Minibinder variants against a phage tail assembly chaperone

The target was a phage tail assembly chaperone from Burkholderiaceae.

Target sequence: MLNRSQIFATNDLKSEVVEVPEWGGQVKVTVMTGLARDAFQKTNSDAPRAVSFFEGTLIVATVVGDDDQPLFTEDDIPLLQQRSADVVSRLARVAMRLNGLGVKATEDAEKNSEAAPSGSSGSDSPAS

Starting binder sequence: QRNLTPEQREKFLLHFADILMYYYVADNGDDLGDGEEVDVSKFTPEELAKIARAAERMHAFFFN

Co-folded model of the target and the binder:
């Protein structure tokens, strides 16, 4: 049985270090905490329907520094919208993948919950 | 707890679908360049169904 002290001594937040030479270094992208997810939803409730704004909110929710503290706040979203779309989108896609979002992640989740009806022999080896 | 109206829910689902289509095109080697609009006619019905399921999952993740 785990106890409270054992649980809070752990770190269950997956992360990935991303090189951003355009910004002169690297940042860390994490899975969202429950608090970050709540803040993300609140920010997006009144937000314009824009890809750059969505990506900005995702970066605020997931990008941290070496101390695992958020690098950005909600007030930084307009500034992130002024940055390179390619760089911002690259970070947003890492955040999507780590948090299990997107078409690929959805397909992977569906495959894990599904068994072949006829006993799972893979008759479709890659022929091409 | 989310208090989304049916209209707000549809707005977010469409927005998520747009984002997912944008990344799907980029991941499959098509060049969107600086163009932001995704041509829906480039997707098969099967691909659109995958995107819709992913949009629903995204909505559930953020809004329960």
């Amino acid at each position: 049985m785990l106890n409270r002290s054992q649980i809070f001594a752990t770190n269950d937040l997956k992360s990935e270090v991303v090189e951003v030479p355009e910004w002169g270094g690297q940042v860390k992208v994490t899975v969202m905490t429950g608090l970050a997810r709540d803040a993300f939803q609140k920010t997006n409730s009144d937000a314009p329907r824009a890809v750059s704004f969505f990506e900005g909110t995702l970066i605020v929710a997931t990008v941290v520094g070496d101390d695992d503290q958020p690098l950005f706040t909600e007030d930084d979203i307009p500034l992130l919208q002024q940055r390179s779309a390619d760089v911002v989108s690259r970070l947003a896609r890492v955040a999507m993948r780590l948090n299990g979002l997107g078409v690929k992640a959805t397909e992977d989740a569906e495959k894990n919950s599904e068994a072949a009806p006829s006993g799972s022999s893979g008759s479709d080896s890659p022929a091409s | 707890q989310r208090n989304l109206t049916p209209e707000q829910r549809e707005k977010f689902l469409l927005h998520f679908a747009d984002i997912l289509m944008y990344y799907y095109v980029a991941d499959n080697g098509d060049d969107l360049g600086d163009g932001e609009e995704v041509d829906v006619s480039k997707f098969t019905p099967e691909e659109l169904a995958k995107i819709a399921r992913a949009a629903e999952r995204m909505h559930a993740f953020f809004f329960n």

All structures and binding changes here came from a model's predictions for each variant, and none was measured.

Round 1 tested Leu14Asp/Leu20Trp in the binder's first helix, where Leu14 grazed target Arg49 and Leu20 lay against target Gly102. The sequence containing both mutations was predicted to bind about as tightly as the start, which remained the incumbent. Asp14 stayed marginal, while Trp20 spread across target Phe54, Met96, Leu101, Gly102 and Val103. Other contacts came and went, and losses such as that of binder Met58 with target Met96 may have offset the larger ring's reach.

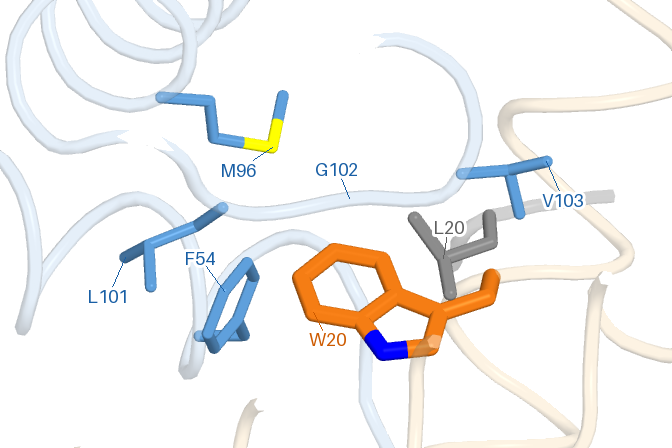
Leu20Trp beside target Phe54, Met96 and Leu101 to Val103, with the old side chain gray, the new one orange and target residues blue. Here and below, any dashes link polar atoms that lie close in one sampled model; the text follows the consensus of the predictions, so the two can differ.

Round 2 tried Tyr23Ala in the first helix. The tyrosine hydrogen-bonded to target Glu55 and rested on Arg93 and Met96. Following the mutation, the complex showed essentially unchanged predicted binding, and the incumbent stayed. Ala23 touched only target Arg93, suggesting that the ring and its hydrogen bond had brought little net benefit.

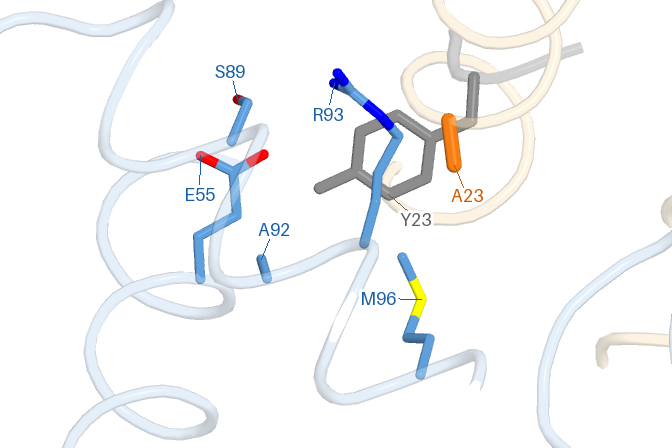
Tyr23Ala with target Glu55, Arg93 and Met96.

Round 3 made Phe16Trp/Ala54Ile, one mutation in each helix. Binder Phe16 met target Phe54, and binder Ala54 sat against target Val103 and Thr106. The pair probably left the binder holding far less tightly, according to the prediction, and was dropped. The model could not place this variant reliably, so no new contacts could be read. Both side chains grew, and either may have overfilled a snug site.

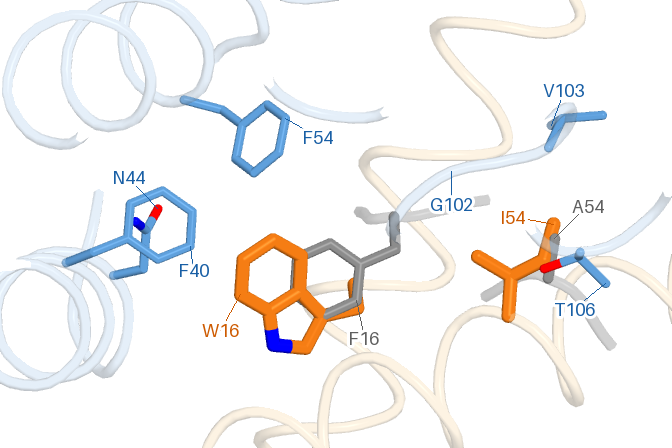
Phe16Trp/Ala54Ile with target Phe40, Phe54, Val103 and Thr106.

Round 4 introduced Lys11Arg/Arg57Lys. Lys11, in the first helix, brushed target Ala47. Arg57, in the second, lay on target Thr106 and hydrogen-bonded to it and to the Gly100 backbone. From what the model said, the exchange likely had little effect on binding, and it was not kept. Arg11 remained peripheral, and Lys57 lost target Thr106 but preserved the backbone bond, which may have been enough.

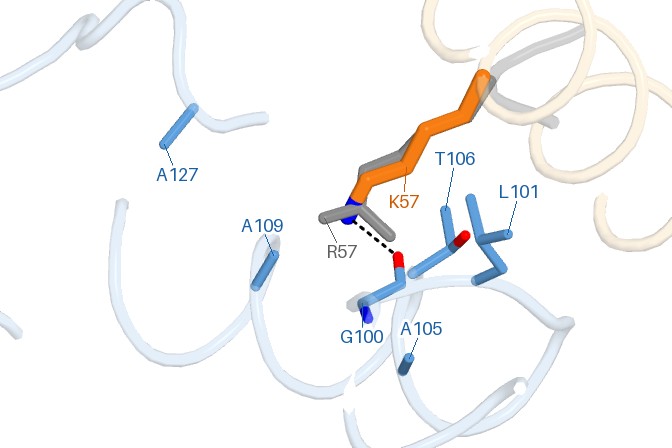
Arg57Lys with target Gly100, Leu101 and Thr106.

Round 5 tested Tyr22Arg, at a first-helix position that only skimmed target Ser89. The mutation was notable for a large improvement in predicted binding, and the variant became the incumbent. Arg22 settled against target Val51. Binder Phe12 traded target Asn44 for Ala47 and Pro48, while binder His15 moved from target Arg49 and Ala50 to Pro48. Arginine's long, flexible stem may have covered the valine and let the helix sit better along this target loop.

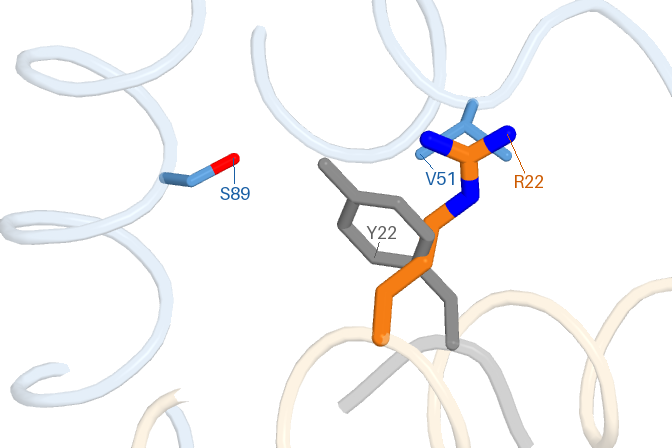
Tyr22Arg with target Val51 and Ser89.

Round 6 tried Asp34Phe in the loop between the binder's helices, where the aspartate had faint contact with target Ala85. The resulting sequence bound with about the same modelled tightness and was set aside. Phe34 found no lasting partner on the target, so the added hydrophobic surface presumably went unused.

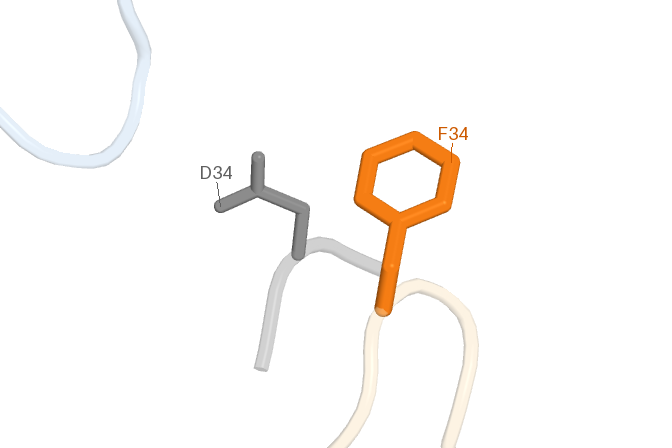
Asp34Phe, with the old binder laid onto the new pose and no target residue near enough to draw.

Round 7 made Tyr23Ala/Val25Ala in the first helix. Tyr23 still hydrogen-bonded to target Glu55 and touched Arg93 and Met96, whereas Val25 had no consistent target contact. Following these mutations, the complex showed improved predicted binding, and both joined Arg22 in the incumbent. Ala23 kept only target Arg93 and Ala25 gained no partner, so the contacts did not explain the result. Tyr23Ala alone had been neutral, but that was before Arg22, and the credit could not be assigned to either mutation.

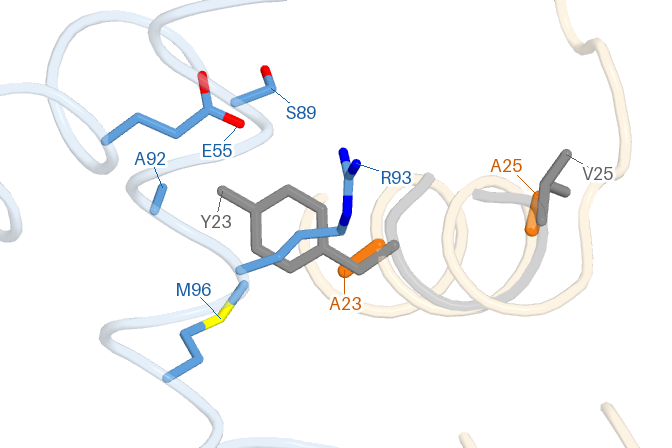
Tyr23Ala/Val25Ala with target Glu55, Arg93 and Met96.

Round 8 introduced Arg22Pro/Phe61Leu. Arg22 leaned on target Val51, and Phe61, near the end of the second helix, nestled among target Arg37, Phe40, Gln41 and Leu101, with a backbone hydrogen bond to Gln41. The pair was expected to leave the binder much more loosely bound, and the incumbent stood. No dependable bound arrangement emerged. Proline may have disrupted the first helix, leucine may have underfilled the ring's site, or both.

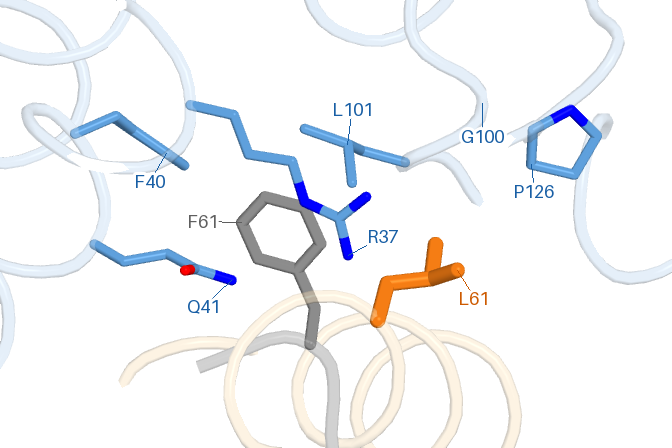
Phe61Leu with target Arg37, Phe40, Gln41 and Leu101.

Round 9 tested Tyr24Leu/Arg57Ile. Tyr24, in the first helix, touched target Val103, while Arg57 bonded to the target Gly100 backbone and lay on Thr106. By the model's account, the mutations likely diminished binding greatly, and they were discarded. Leu24 no longer held onto the target. Ile57 still met target Thr106, but its side chain could not donate a hydrogen bond. Lysine had kept that bond and been tolerated, which fitted a role for it, though the loss at position 24 could have mattered as much.

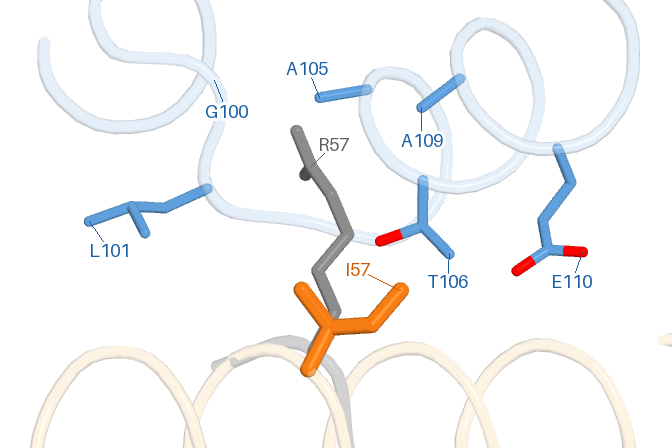
Arg57Ile with target Gly100, Leu101 and Thr106.

Round 10 tried Ala23Leu/Arg53Met. Ala23 rested on target Arg93, and Arg53, in the second helix, formed a salt bridge with target Glu110. This pair drew attention for sharply impairing computed binding and was not kept. Leu23 reached target Val51, Phe54 and Met96, and Met53 touched target Thr106 and Glu110 without a charge pair. The binder shifted, taking its Phe12 and His15 off target Pro48 and bringing its Arg22 near the likewise positive target Arg49. The lost salt bridge, the displacement or both plausibly outweighed the new packing.

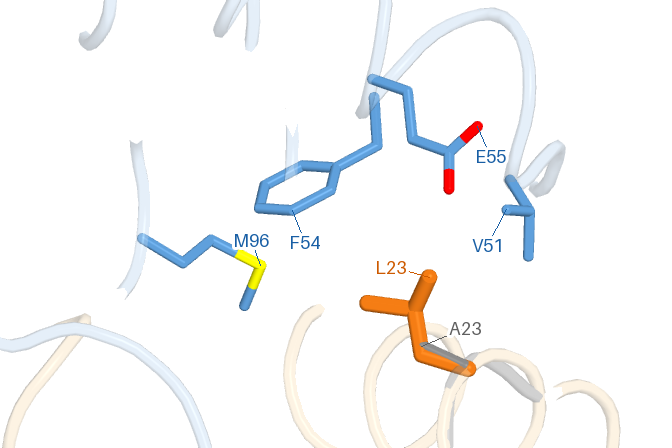
Ala23Leu with target Val51, Phe54, Glu55 and Met96, the old binder laid onto the new pose.

Round 11 made Phe12Tyr in the first helix, where the ring lay against target Ala47 and Pro48. The sequence containing it was predicted to bind far more loosely, so Phe12 stayed. Tyr12 preserved both contacts and added hydrogen bonds to the target backbone at Asn44, Ser45 and Ala47. The contacts alone did not account for the drop. Possibly the hydroxyl cost more to strip of water and accommodate than its bonds repaid.

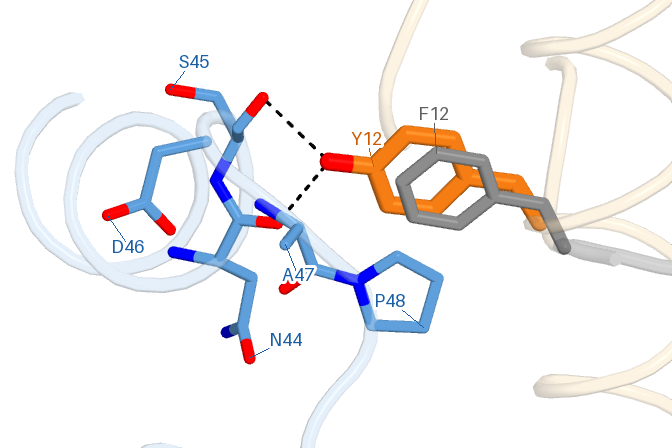
Phe12Tyr with target Asn44 through Pro48.

Round 12 introduced Lys11Ala/Asp30Ile. Lys11 only grazed target Pro48, and Asp30, in the binder's connecting loop, had no regular target partner. Following the mutations, the complex showed stronger modelled binding, and this variant became the incumbent. Ala11 was just as marginal and Ile30 stayed off the interface, leaving no explanation in the contacts. An indirect effect of removing two charges, or of alanine's preference for helices, was conceivable.

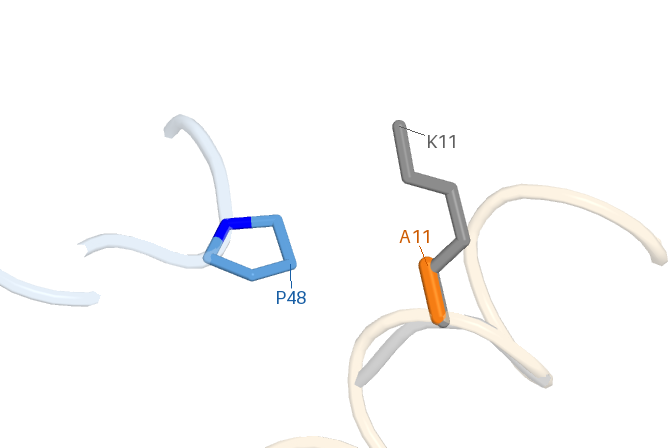
Lys11Ala with target Pro48.

Round 13 tested Ile30Asp/Arg53Lys. Ile30 made no persistent target contact, while Arg53 lay along target Glu110 in a salt bridge. As modelled, the pair probably left the binder binding less tightly, and the incumbent was retained. Asp30 found no partner, and Lys53 only brushed target Thr106 and Glu110. The missing salt bridge was a plausible cause, but undoing half of the previous round's change could also have contributed.

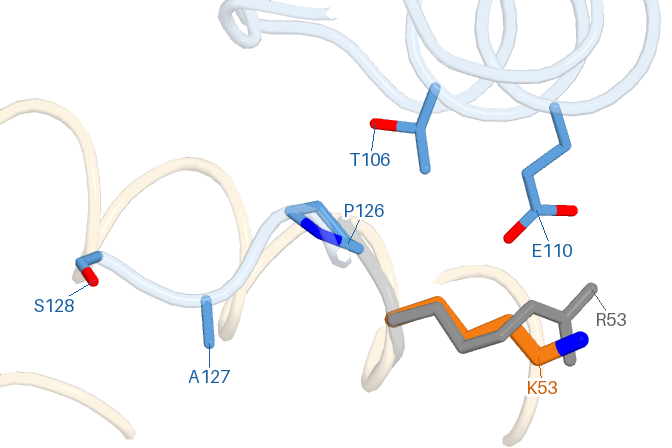
Arg53Lys in round 13, with target Thr106 and Glu110.

Round 14 tried Arg53Lys/Phe63Tyr. Arg53 paired with target Glu110, and Phe63, at the end of the second helix, touched target Ser45. The model indicated that binding likely fell steeply, and neither mutation was carried forward. This time Lys53 kept the salt bridge, and Tyr63 stayed on target Ser45 while adding a hydrogen bond to its backbone, so the contacts offered no clear cause. The result echoed Phe12Tyr, which put a hydroxyl by the same loop, although Phe63Tyr was never tested alone.

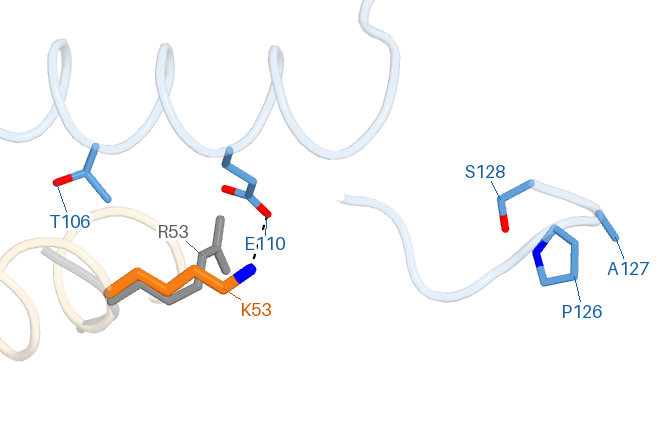
Arg53Lys in round 14, with target Thr106 and Glu110.

Round 15 made His15Phe/Leu20Asp in the first helix. His15 lay on target Pro48 and Arg49 and hydrogen-bonded to the Arg49 backbone, while Leu20 covered target Gly102 and Val103. The pair was worth noting for a large loss of predicted binding, and the incumbent held. Phe15 spread over target Arg49, Ala50, Val51 and Phe54 without the hydrogen bond, and Asp20 scarcely reached target Met96, Gly102 and Val103. Despite some new packing elsewhere, losing the bond or placing a charge beside a nonpolar patch was probably costly.

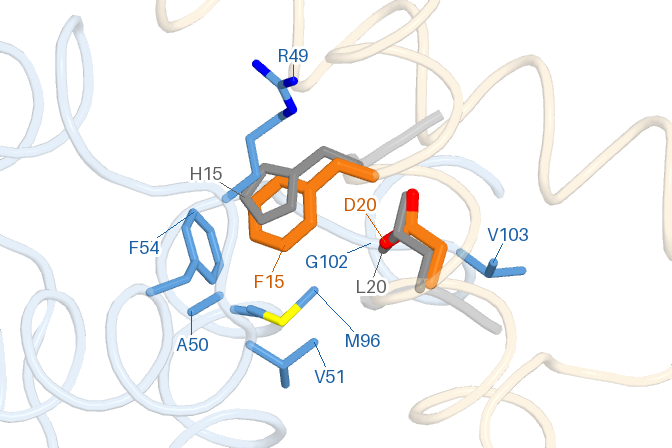
His15Phe/Leu20Asp with target Arg49, Val51, Phe54, Met96, Gly102 and Val103.

Round 16 introduced His15Arg/Asp27Glu. His15 held target Pro48 and Arg49 as before, and Asp27, farther along the first helix, formed a salt bridge with target Arg93. The sequence containing these mutations was computed to bind much more loosely and was dropped. Arg15 reproduced the histidine's contacts, including the backbone bond, whereas Glu27 touched target Arg93 without the salt bridge. Binder Phe12 also lost target Ser45. The longer acid may have misaligned the charge pair, though an arginine beside target Arg49 could also have been unfavorable.

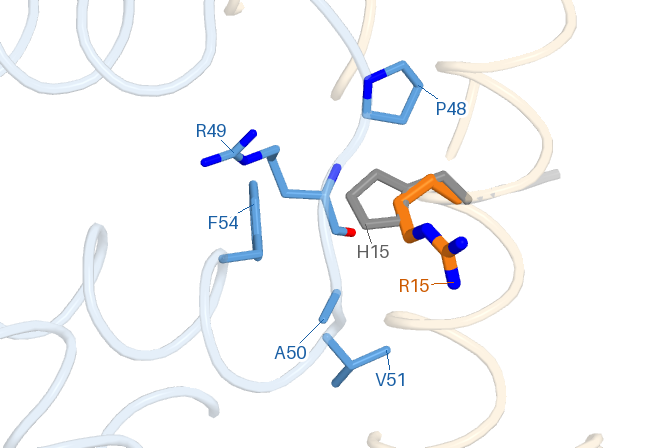
His15Arg with target Pro48, Arg49, Ala50, Val51 and Phe54.

The best design overall came from round 12. It carried Lys11Ala/Tyr22Arg/Tyr23Ala/Val25Ala/Asp30Ile, had a confidently modelled interface and was predicted to bind far better than the start.

Final binder sequence: QRNLTPEQREAFLLHFADILMRAYAADNGIDLGDGEEVDVSKFTPEELAKIARAAERMHAFFFN

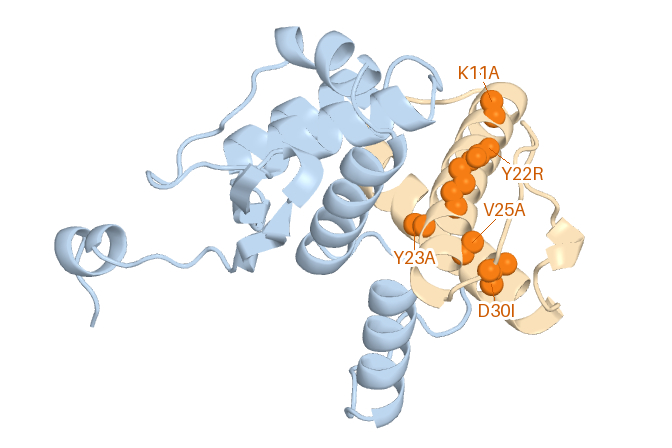
The whole final complex, with the target pale blue, the binder pale orange and the side chains that differ from the start as orange spheres.

Along the target's Ser45 to Val51 stretch, the predictions favored a binder with phenylalanine at 12, histidine at 15 and arginine at 22, the last being the only gain traced to a single mutation. The preferred design covered target Val51, Phe54 and Leu101 to Val103 with binder Ile19, Leu20, Tyr24, a small Ala54 and Met58, and set the rings of binder Phe61 and Phe62 against target Phe40 and Gln41. Around this nonpolar core, binder Asp27, Lys50 and Arg53 paired with target Arg93, Glu107 and Glu110, respectively, and either arginine or lysine at binder position 57 could bond to the target Gly100 backbone. Binder positions 19, 50, 58 and 62 were never varied, so their roles rested on contacts alone. Alanine sufficed at 23, and the favored residues at 11, 25 and 30 made little or no contact.

The predictions argued against a hydroxyl on the binder's ring at 12, and perhaps at 63. With less certainty, because the mutations came in pairs, they also disfavored extra bulk at 16 or 54, a negative charge at 20, proline at 22, leucine in place of the rings at 24 or 61, and replacements that gave up the polar bonds at 15, 27, 53 or 57. Added packing or hydrogen bonds did not by themselves mean tighter predicted binding.